Single swaps in a nanobody against a 2'-5' RNA ligase family protein

An arginine on a strand of the target, met by two aspartates of the starting nanobody, was the most distinctive residue of the site. The target was a 2'-5' RNA ligase family protein from Nocardioidaceae, possibly one domain of it, and the binder had 113 residues. All structures and binding effects below were computed, and none was measured.

Target sequence: MPHSLVMIPVPELDGVVGTALRRRSPGLVPADPGVPAHITLLGPFMSMDSLTEGVLDELGAFFADVTPFTFTLTGVHQFPGGGIYLAPEPAQPFRRLTLALFDRFPEHPPYGGAFDDVVPHLSLPLPDGGNDWSLPADLGVRLPLRVHAREASLYWSEEGASRTLATFPFGTTAA

Starting nanobody: DVQLVESGGGLVQPGGSLRLSCAASESIIKRNDMAWYRQGPGEQRELVAVIGTDDSTDYADSVKGRFTISRDNAKNMVYLLMSNLRPEDTAVYYCNRVFKKPWGQGTQVTVSS

Structure prediction before any mutation:
């Protein structure tokens, strides 16, 4: 189902994520990039019918009060269901943002309400979602990766038509 | 600084069609994802359709299958072809870059028997 996401982009890994998508689905049209490398703060978020100027203004105001922060991606992890991901360290800033966004938008629980815990992560769309969890070579040479989070994005996720809808800079005062 | 001119609105019966037009500068139309929005009576302005610089398109569920967004870079125009119009489509329609200010004057579409 098409939906929006509120996310922190990690463009440093867009190339790695794009390569993994092409390996997973080599017959698909290359013009479908999927969701770029990111850590989801709140998703699924609103349908397009619900995205108004007021929602965008509220998100802008929310993120203008966020102080930029740094985090590190150090190693590959796997969820019990087989999904492969990178975990940000520290995770607390992401959990705080997710819970604060949920307080503002209570009709959009994290993960659609499917899980009780908030586990911040950057998903890796590897070709085999089963038991193959070997680290891609081009990822291993990039880790550990230090990232400076300075903005969030509202992103529209739809096969064949995904795009950034808005970008929300964080405040200017360093924590 | 950005000039956006919407036109083509009017009064139409349910089931009817209209084509809205949006004129803007070449640098706006050619270099940006463009969108149509609408604002109904007492409502906030909401996103209706988006067309990317690569001509990919997205639509709100309420209009999918009935509305078509398109662009003509040679004429510096963006269009919204609206078909099978319903009373709920009554609104002032605006074009712009995706969620950017400022806004144009908009063009009124009224769907009434």
């Amino acid at each position: 189902m098409p939906h929006s996401l509120v996310m922190i982009p990690v463009p440093e890994l867009d190339g790695v994520v794009g390569t993994a998508l092409r390996r997973r689905s080599p017959g698909l049209v290359p013009a479908d990039p999927g969701v770029p490398a990111h850590i989801t703060l709140l998703g699924p978020f609103m349908s397009m019918d619900s995205l108004t100027e007021g929602v965008l203004d509220e998100l802008g105001a929310f993120f203008a009060d966020v102080t930029p922060f740094t985090f590190t991606l150090t190693g590959v992890h796997q969820f019990p269901g087989g999904g492969i991901y990178l975990a940000p360290e520290p995770a607390q800033p992401f959990r705080r943002l997710t819970l604060a966004l949920f307080d503002r938008f209570p009709e959009h629980p994290p993960y659609g309400g499917a899980f009780d815990d908030v586990v911040p992560h950057l998903s890796l769309p590897l070709p085999d979602g089963g038991n193959d969890w070997s680290l891609p070579a081009d990822l291993g040479v990039r880790l550990p990766l230090r990232v400076h989070a300075r903005e969030a994005s509202l992103y529209w996720s739809e096969e064949g038509a995904s795009r950034t809808l808005a970008t929300f800079p964080f405040g200017t005062t360093a924590a | 600084d950005v000039q956006l001119v919407e036109s083509g609105g009017g009064l139409v019966q349910p089931g009817g069609s209209l084509r809205l037009s949006c004129a803007a500068s070449e640098s706006i139309i050619k270099r940006n994802d463009m969108a149509w929005y609408r604002q109904g009576p007492g409502e906030q302005r909401e996103l209706v359709a988006v067309i990317g610089t690569d001509d990919s398109t997205d639509y709100a569920d309420s209009v999918k299958g009935r509305f078509t967004i398109s662009r003509d870079n040679a004429k510096n125009m963006v269009y919204l072809l609206m078909s099978n119009l319903r009373p709920e489509d009554t609104a002032v329609y605006y074009c712009n870059r995706v969620f950017k200010k400022p806004w144009g004057q908009g063009t009124q579409v009224t769907v009434s028997s």

Residues were numbered sequentially along each chain, not by an antibody scheme. The binder's CDR1 and CDR2 loops met target Arg163, CDR3 lay against target Leu51, Leu56 and Leu165, and the framework ran along target Met48 to Gly54. Each mutant carried one binder swap and was compared with the template, the best design up to that point.

Mutant 1. The swap p.Val98Ala shortened a CDR3 side chain that rested on target Leu165. Predicted binding was much weaker, and no reliable complex emerged. Alanine was probably too short to cover the leucine.

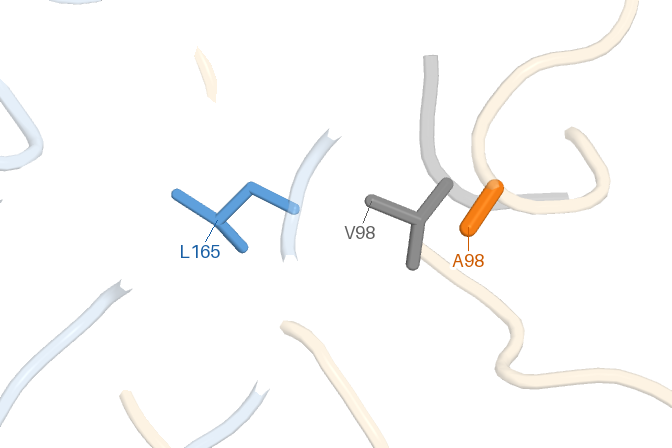
p.Val98Ala overlaid on the template's pose near target Leu165, with the old side chain gray, the new one orange and the target blue. In every panel, a dashed line is a polar contact in that particular model; the description keeps to bonds found in a majority of the models.

Mutant 2. In CDR2, p.Asp58Tyr replaced an aspartate that hydrogen-bonded to and lay against target Trp156, formed a salt bridge with Arg163 and sat near the like-charged Glu158. Predicted affinity fell sharply, and the binder's placement became uncertain. The ring may have been too bulky for the space among these residues.

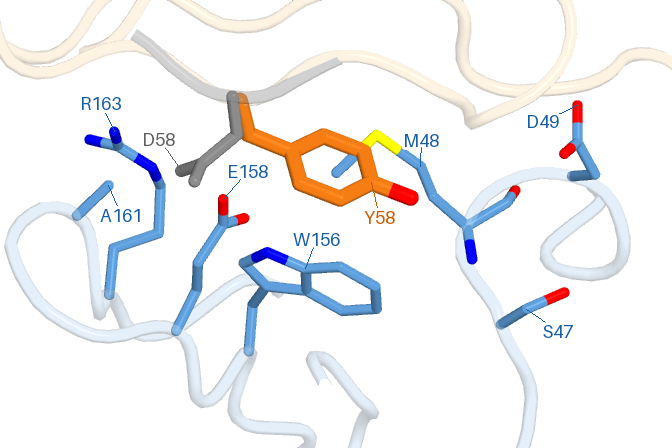
p.Asp58Tyr overlaid on the template's pose near target Trp156, Glu158 and Arg163.

Mutant 3. The swap p.Tyr59Trp enlarged a CDR2 residue that only grazed target Met48. This mutant was predicted to bind far worse and had no dependable pose. So slight a contact did not explain the loss.

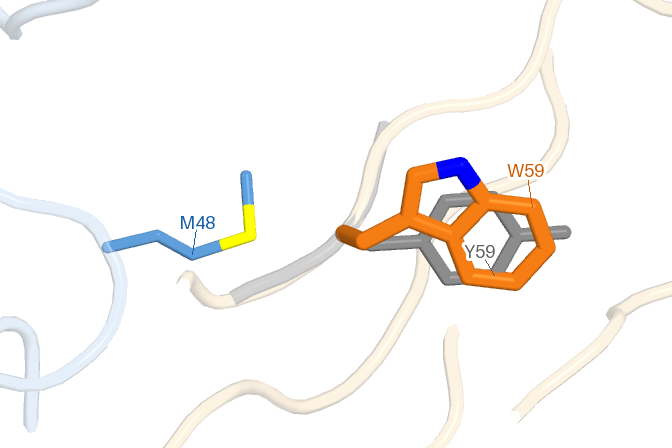
p.Tyr59Trp overlaid on the template's pose beside target Met48.

Mutant 4. With p.Val50Gln, a polar amide replaced the CDR2 valine lying against target Arg163. Predicted binding was far weaker, with no convincing complex. A compact nonpolar group probably suited the arginine's flank better than a longer, polar one.

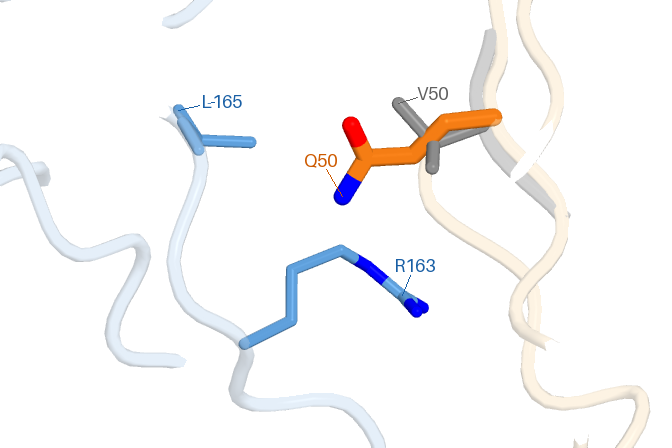
p.Val50Gln overlaid on the template's pose near target Arg163 and Leu165.

Mutant 5. The swap p.Phe99Tyr added a hydroxyl to the CDR3 ring that sat on target Leu51 and Leu56. Predicted affinity fell steeply, and the complex could not be modelled with confidence. The hydroxyl may have been buried among leucines without a hydrogen-bonding partner.

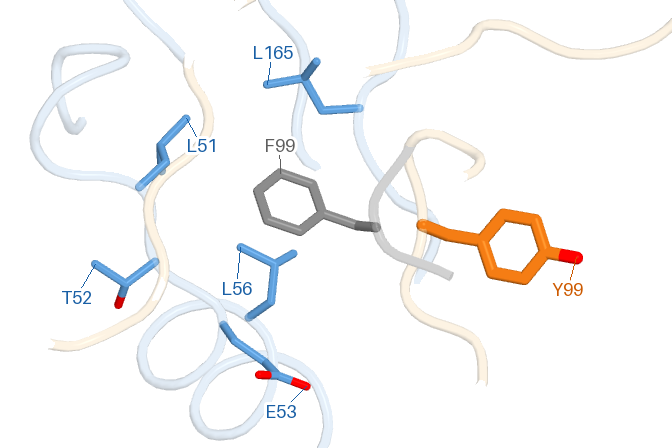
p.Phe99Tyr overlaid on the template's pose near target Leu51 and Leu56.

Mutant 6. In CDR2, p.Thr57Asp put a negative charge where threonine had brushed target Ala161 and Arg163. The mutant was predicted to bind much worse, and no trustworthy pose was found. The contacts gave no clear reason, though a nearby arginine was evidently not enough to favor an acid.

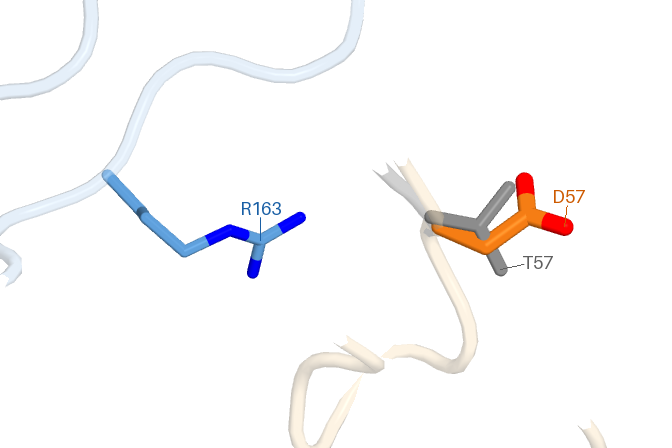
p.Thr57Asp overlaid on the template's pose beside target Arg163.

Mutant 7. The swap p.Phe99Trp widened the CDR3 ring on target Leu51 and Leu56. Predicted binding was stronger, and this mutant became the template. Tryptophan gave up Leu51 but covered target Thr52, Glu53, Leu56 and Leu165, while binder Trp103 lost its hydrogen bond to Glu53. The broader, mostly nonpolar surface probably outweighed those losses.

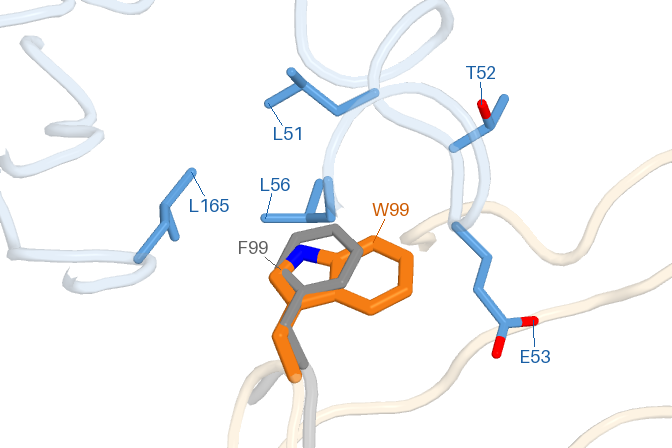
p.Phe99Trp among target Leu51, Thr52, Glu53, Leu56 and Leu165.

Mutant 8. The swap p.Asp58Tyr was repeated on the new template, where the aspartate touched target Ala161 as well as Trp156 and Arg163, still close to Glu158. Predicted affinity fell heavily, again without a reliable pose. Trp99 did not rescue the swap, consistent with local crowding.

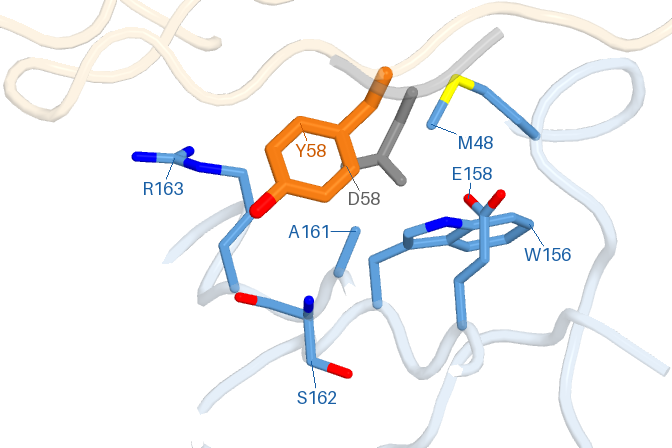
p.Asp58Tyr near target Trp156, Glu158, Ala161 and Arg163.

Mutant 9. In CDR3, p.Val98Leu lengthened the side chain on target Leu165 by one carbon. The mutant was predicted to bind far better and became the template, retaining Trp99. Leu98 kept the contact with Leu165, which gained binder Leu47 as a partner and lost Trp99. The longer side chain probably allowed a snugger hydrophobic cluster.

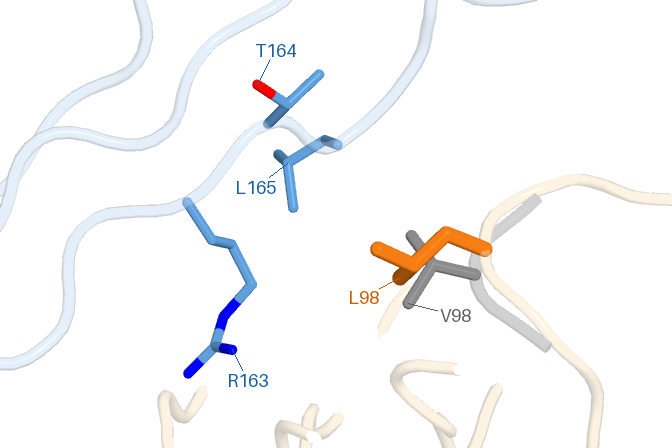
p.Val98Leu beside target Arg163, Thr164 and Leu165.

Mutant 10. The swap p.Arg31Gly removed a CDR1 side chain that had no lasting contact with the target. Predicted binding was essentially unchanged, and the template was kept. Glycine made no steady contact either, suggesting that this position lay outside the interface.

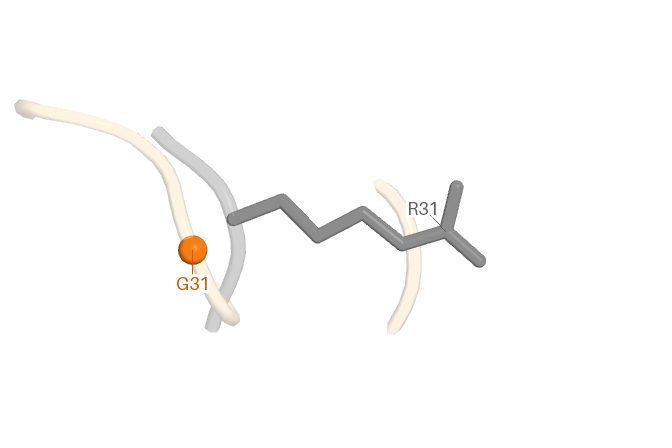
p.Arg31Gly, with no target residue close enough to be drawn.

Mutant 11. With p.Trp99Leu, a smaller aliphatic group replaced the CDR3 ring covering target Thr52, Glu53 and Leu56. Predicted binding was much weaker, and the pose became unreliable. Hydrophobicity alone seemed insufficient on a patch that favored a broad, flat ring.

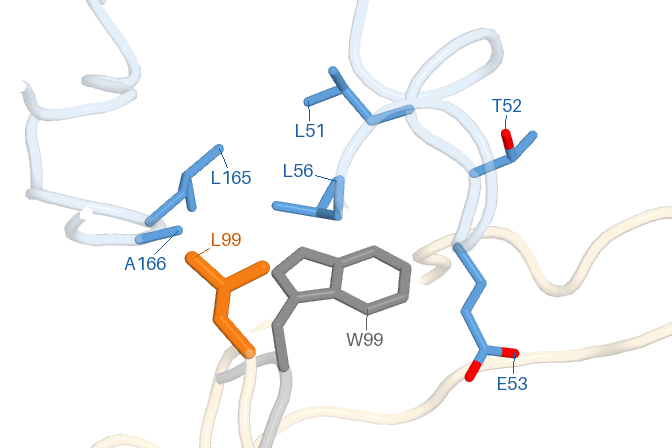
p.Trp99Leu overlaid on the template's pose near target Thr52, Glu53 and Leu56.

Mutant 12. The swap p.Leu98Phe introduced a ring where the CDR3 leucine met target Leu165. Predicted affinity fell a long way, leaving no well-defined complex. The space that accommodated leucine was probably too tight for a rigid aromatic group.

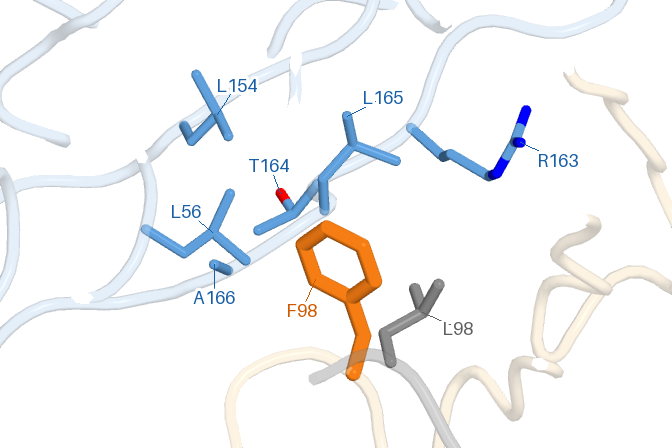
p.Leu98Phe near target Leu56, Leu154 and Leu165.

Mutant 13. In CDR2, p.Asp58Ala removed the carboxylate that bonded to target Trp156 and Arg163 and lay by Ala161 and Glu158. The mutant was predicted to bind better and became the template, retaining Leu98 and Trp99. Alanine only brushed target Met48, Trp156, Glu158 and Ala161. Binder Ser56 also lost its backbone hydrogen bond to Arg163, and binder Lys64 lost a salt bridge with Glu158. Relief of repulsion from Glu158, or of the cost of burying a charge, may have outweighed the lost bonds. This implicated size, more than charge loss, in the tyrosine results.

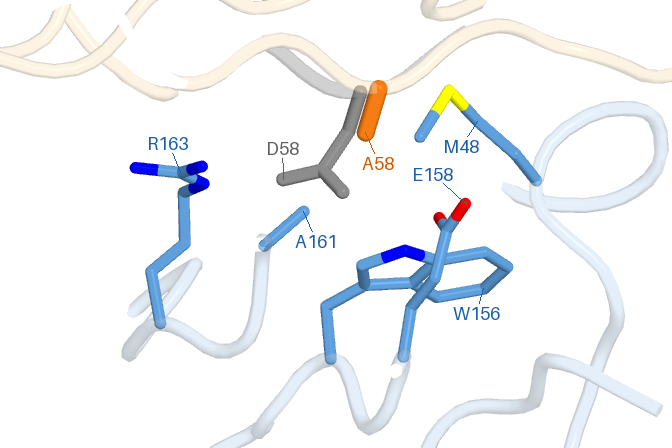
p.Asp58Ala among target Met48, Trp156, Glu158, Ala161 and Arg163.

Mutant 14. The swap p.Ser56Gly deleted a CDR2 hydroxyl that hydrogen-bonded to target Arg163. Predicted affinity held about level, so the template stayed. Glycine bonded to Arg163 through its backbone, and binder Asp54 gained a salt bridge to it, which may have compensated.

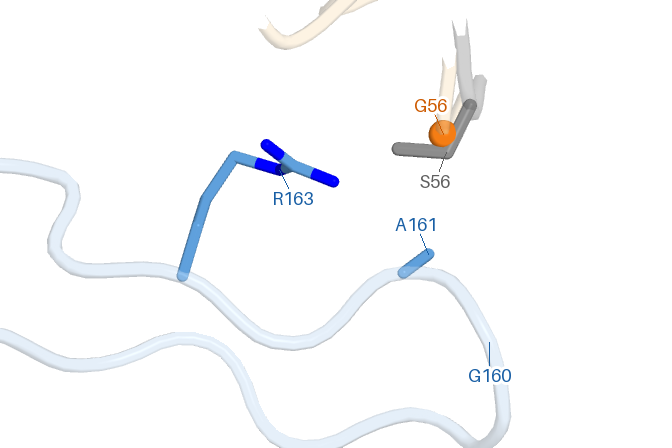
p.Ser56Gly near target Gly160, Ala161 and Arg163.

Mutant 15. With p.Gly52Asn, a side chain was added at a CDR2 position that had scarcely reached target Arg163. Predicted binding was far weaker. Asparagine pressed against and hydrogen-bonded to Arg163, and binder Lys64 regained its salt bridge with target Glu158, but binder Val50 lost contact with Arg163. The new group may have nudged the arginine from a better position or strained the loop.

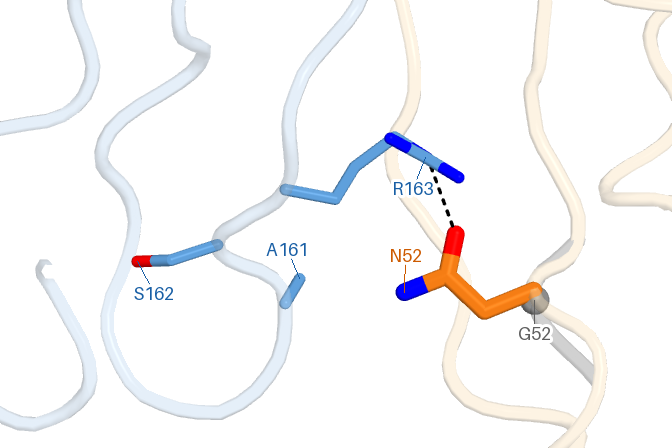
p.Gly52Asn beside target Ala161, Ser162 and Arg163.

Mutant 16. The swap p.Ser56Arg put a long, positive side chain in place of the CDR2 serine bonded to target Arg163. The mutant was predicted to bind about as well as the template and was not adopted. Arg56 formed a salt bridge with target Asp32, lay against Gly160 and bonded to its backbone, and used its own backbone to bond to Arg163. These contacts were probably too exposed to add much.

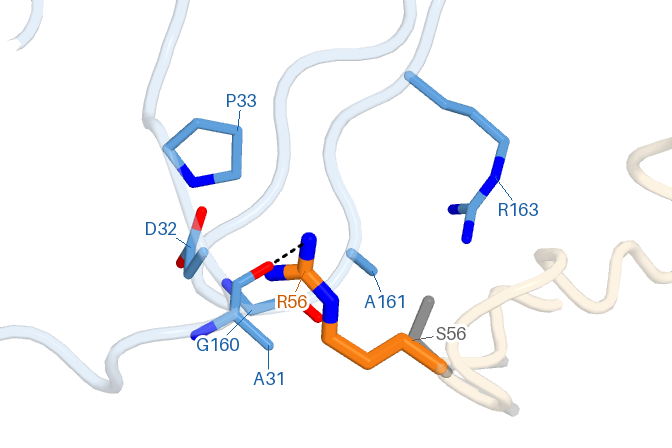
p.Ser56Arg near target Asp32, Gly160 and Arg163.

Mutant 17. In CDR3, p.Leu98Met exchanged the branched side chain on target Leu165 for an unbranched one. Predicted affinity hardly moved, and leucine was retained. Methionine also rested on Leu165, suggesting that a flexible nonpolar group of similar volume sufficed.

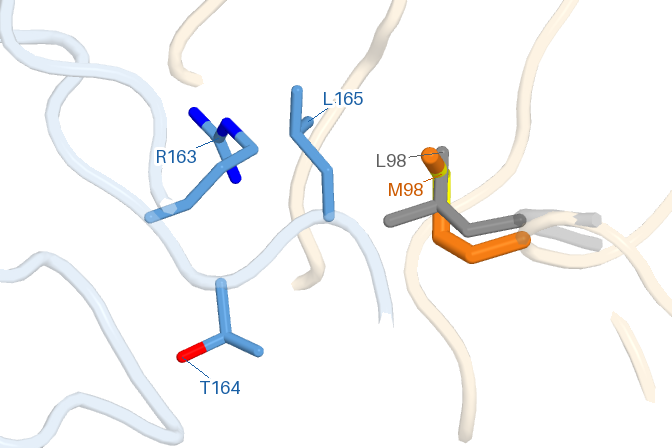
p.Leu98Met beside target Arg163, Thr164 and Leu165.

Mutant 18. The swap p.Asp33Tyr replaced the CDR1 aspartate that formed a salt bridge with target Arg163. This mutant was predicted to bind far worse, and no credible pose remained. Loss of the template's only salt bridge to that arginine was a likely cause, although the ring's bulk may have contributed.

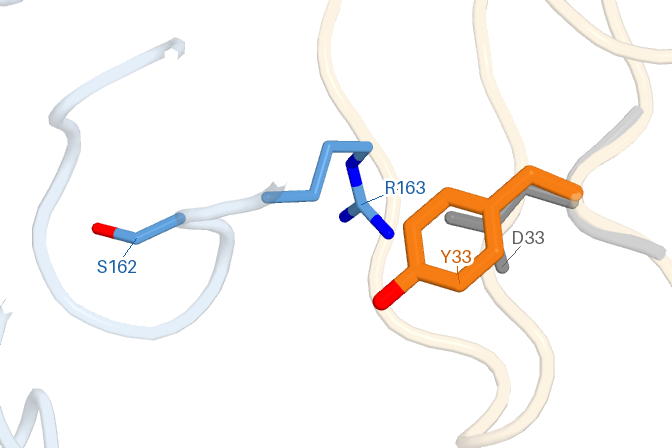
p.Asp33Tyr overlaid on the template's pose near target Ser162 and Arg163.

The best design overall was mutant 13, p.Asp58Ala/p.Val98Leu/p.Phe99Trp relative to the start. Its predicted binding was far stronger than that of the starting nanobody, and its interface was modelled with confidence.

Final nanobody: DVQLVESGGGLVQPGGSLRLSCAASESIIKRNDMAWYRQGPGEQRELVAVIGTDDSTAYADSVKGRFTISRDNAKNMVYLLMSNLRPEDTAVYYCNRLWKKPWGQGTQVTVSS

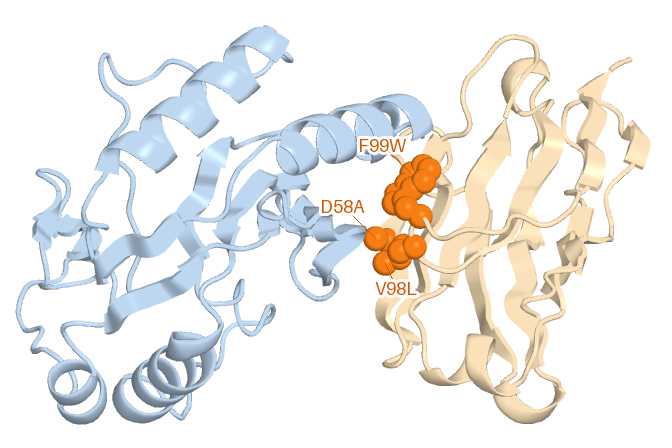
The final complex, with the target pale blue, the binder pale orange and the side chains that differ from the start as orange spheres.

The predictions favored a closely fitted hydrophobic CDR3: leucine or methionine at binder position 98 against target Leu165, and tryptophan at 99 over target Thr52, Glu53 and Leu56. Around target Arg163 they favored binder Asp33 for charge pairing, a compact nonpolar Val50, glycine at 52 and a small, neutral alanine at 58. Binder positions 31 and 56 tolerated the swaps tried.

The framework supplied the remaining contacts but was never varied. Binder Arg45 formed a salt bridge with target Glu53, Leu47 lay on Met48 and Leu165, and both made backbone hydrogen bonds to the target. Binder Gln44 and Glu46 met target Thr52, and binder residues 60 to 62 held target Met48 and Asp49.

The predictions disfavored tyrosine at binder positions 33, 58 and 99, leucine at 99, alanine or phenylalanine at 98, glutamine at 50, asparagine at 52, aspartate at 57 and tryptophan at 59. On this surface, side-chain fit appeared to matter more than added polar contacts.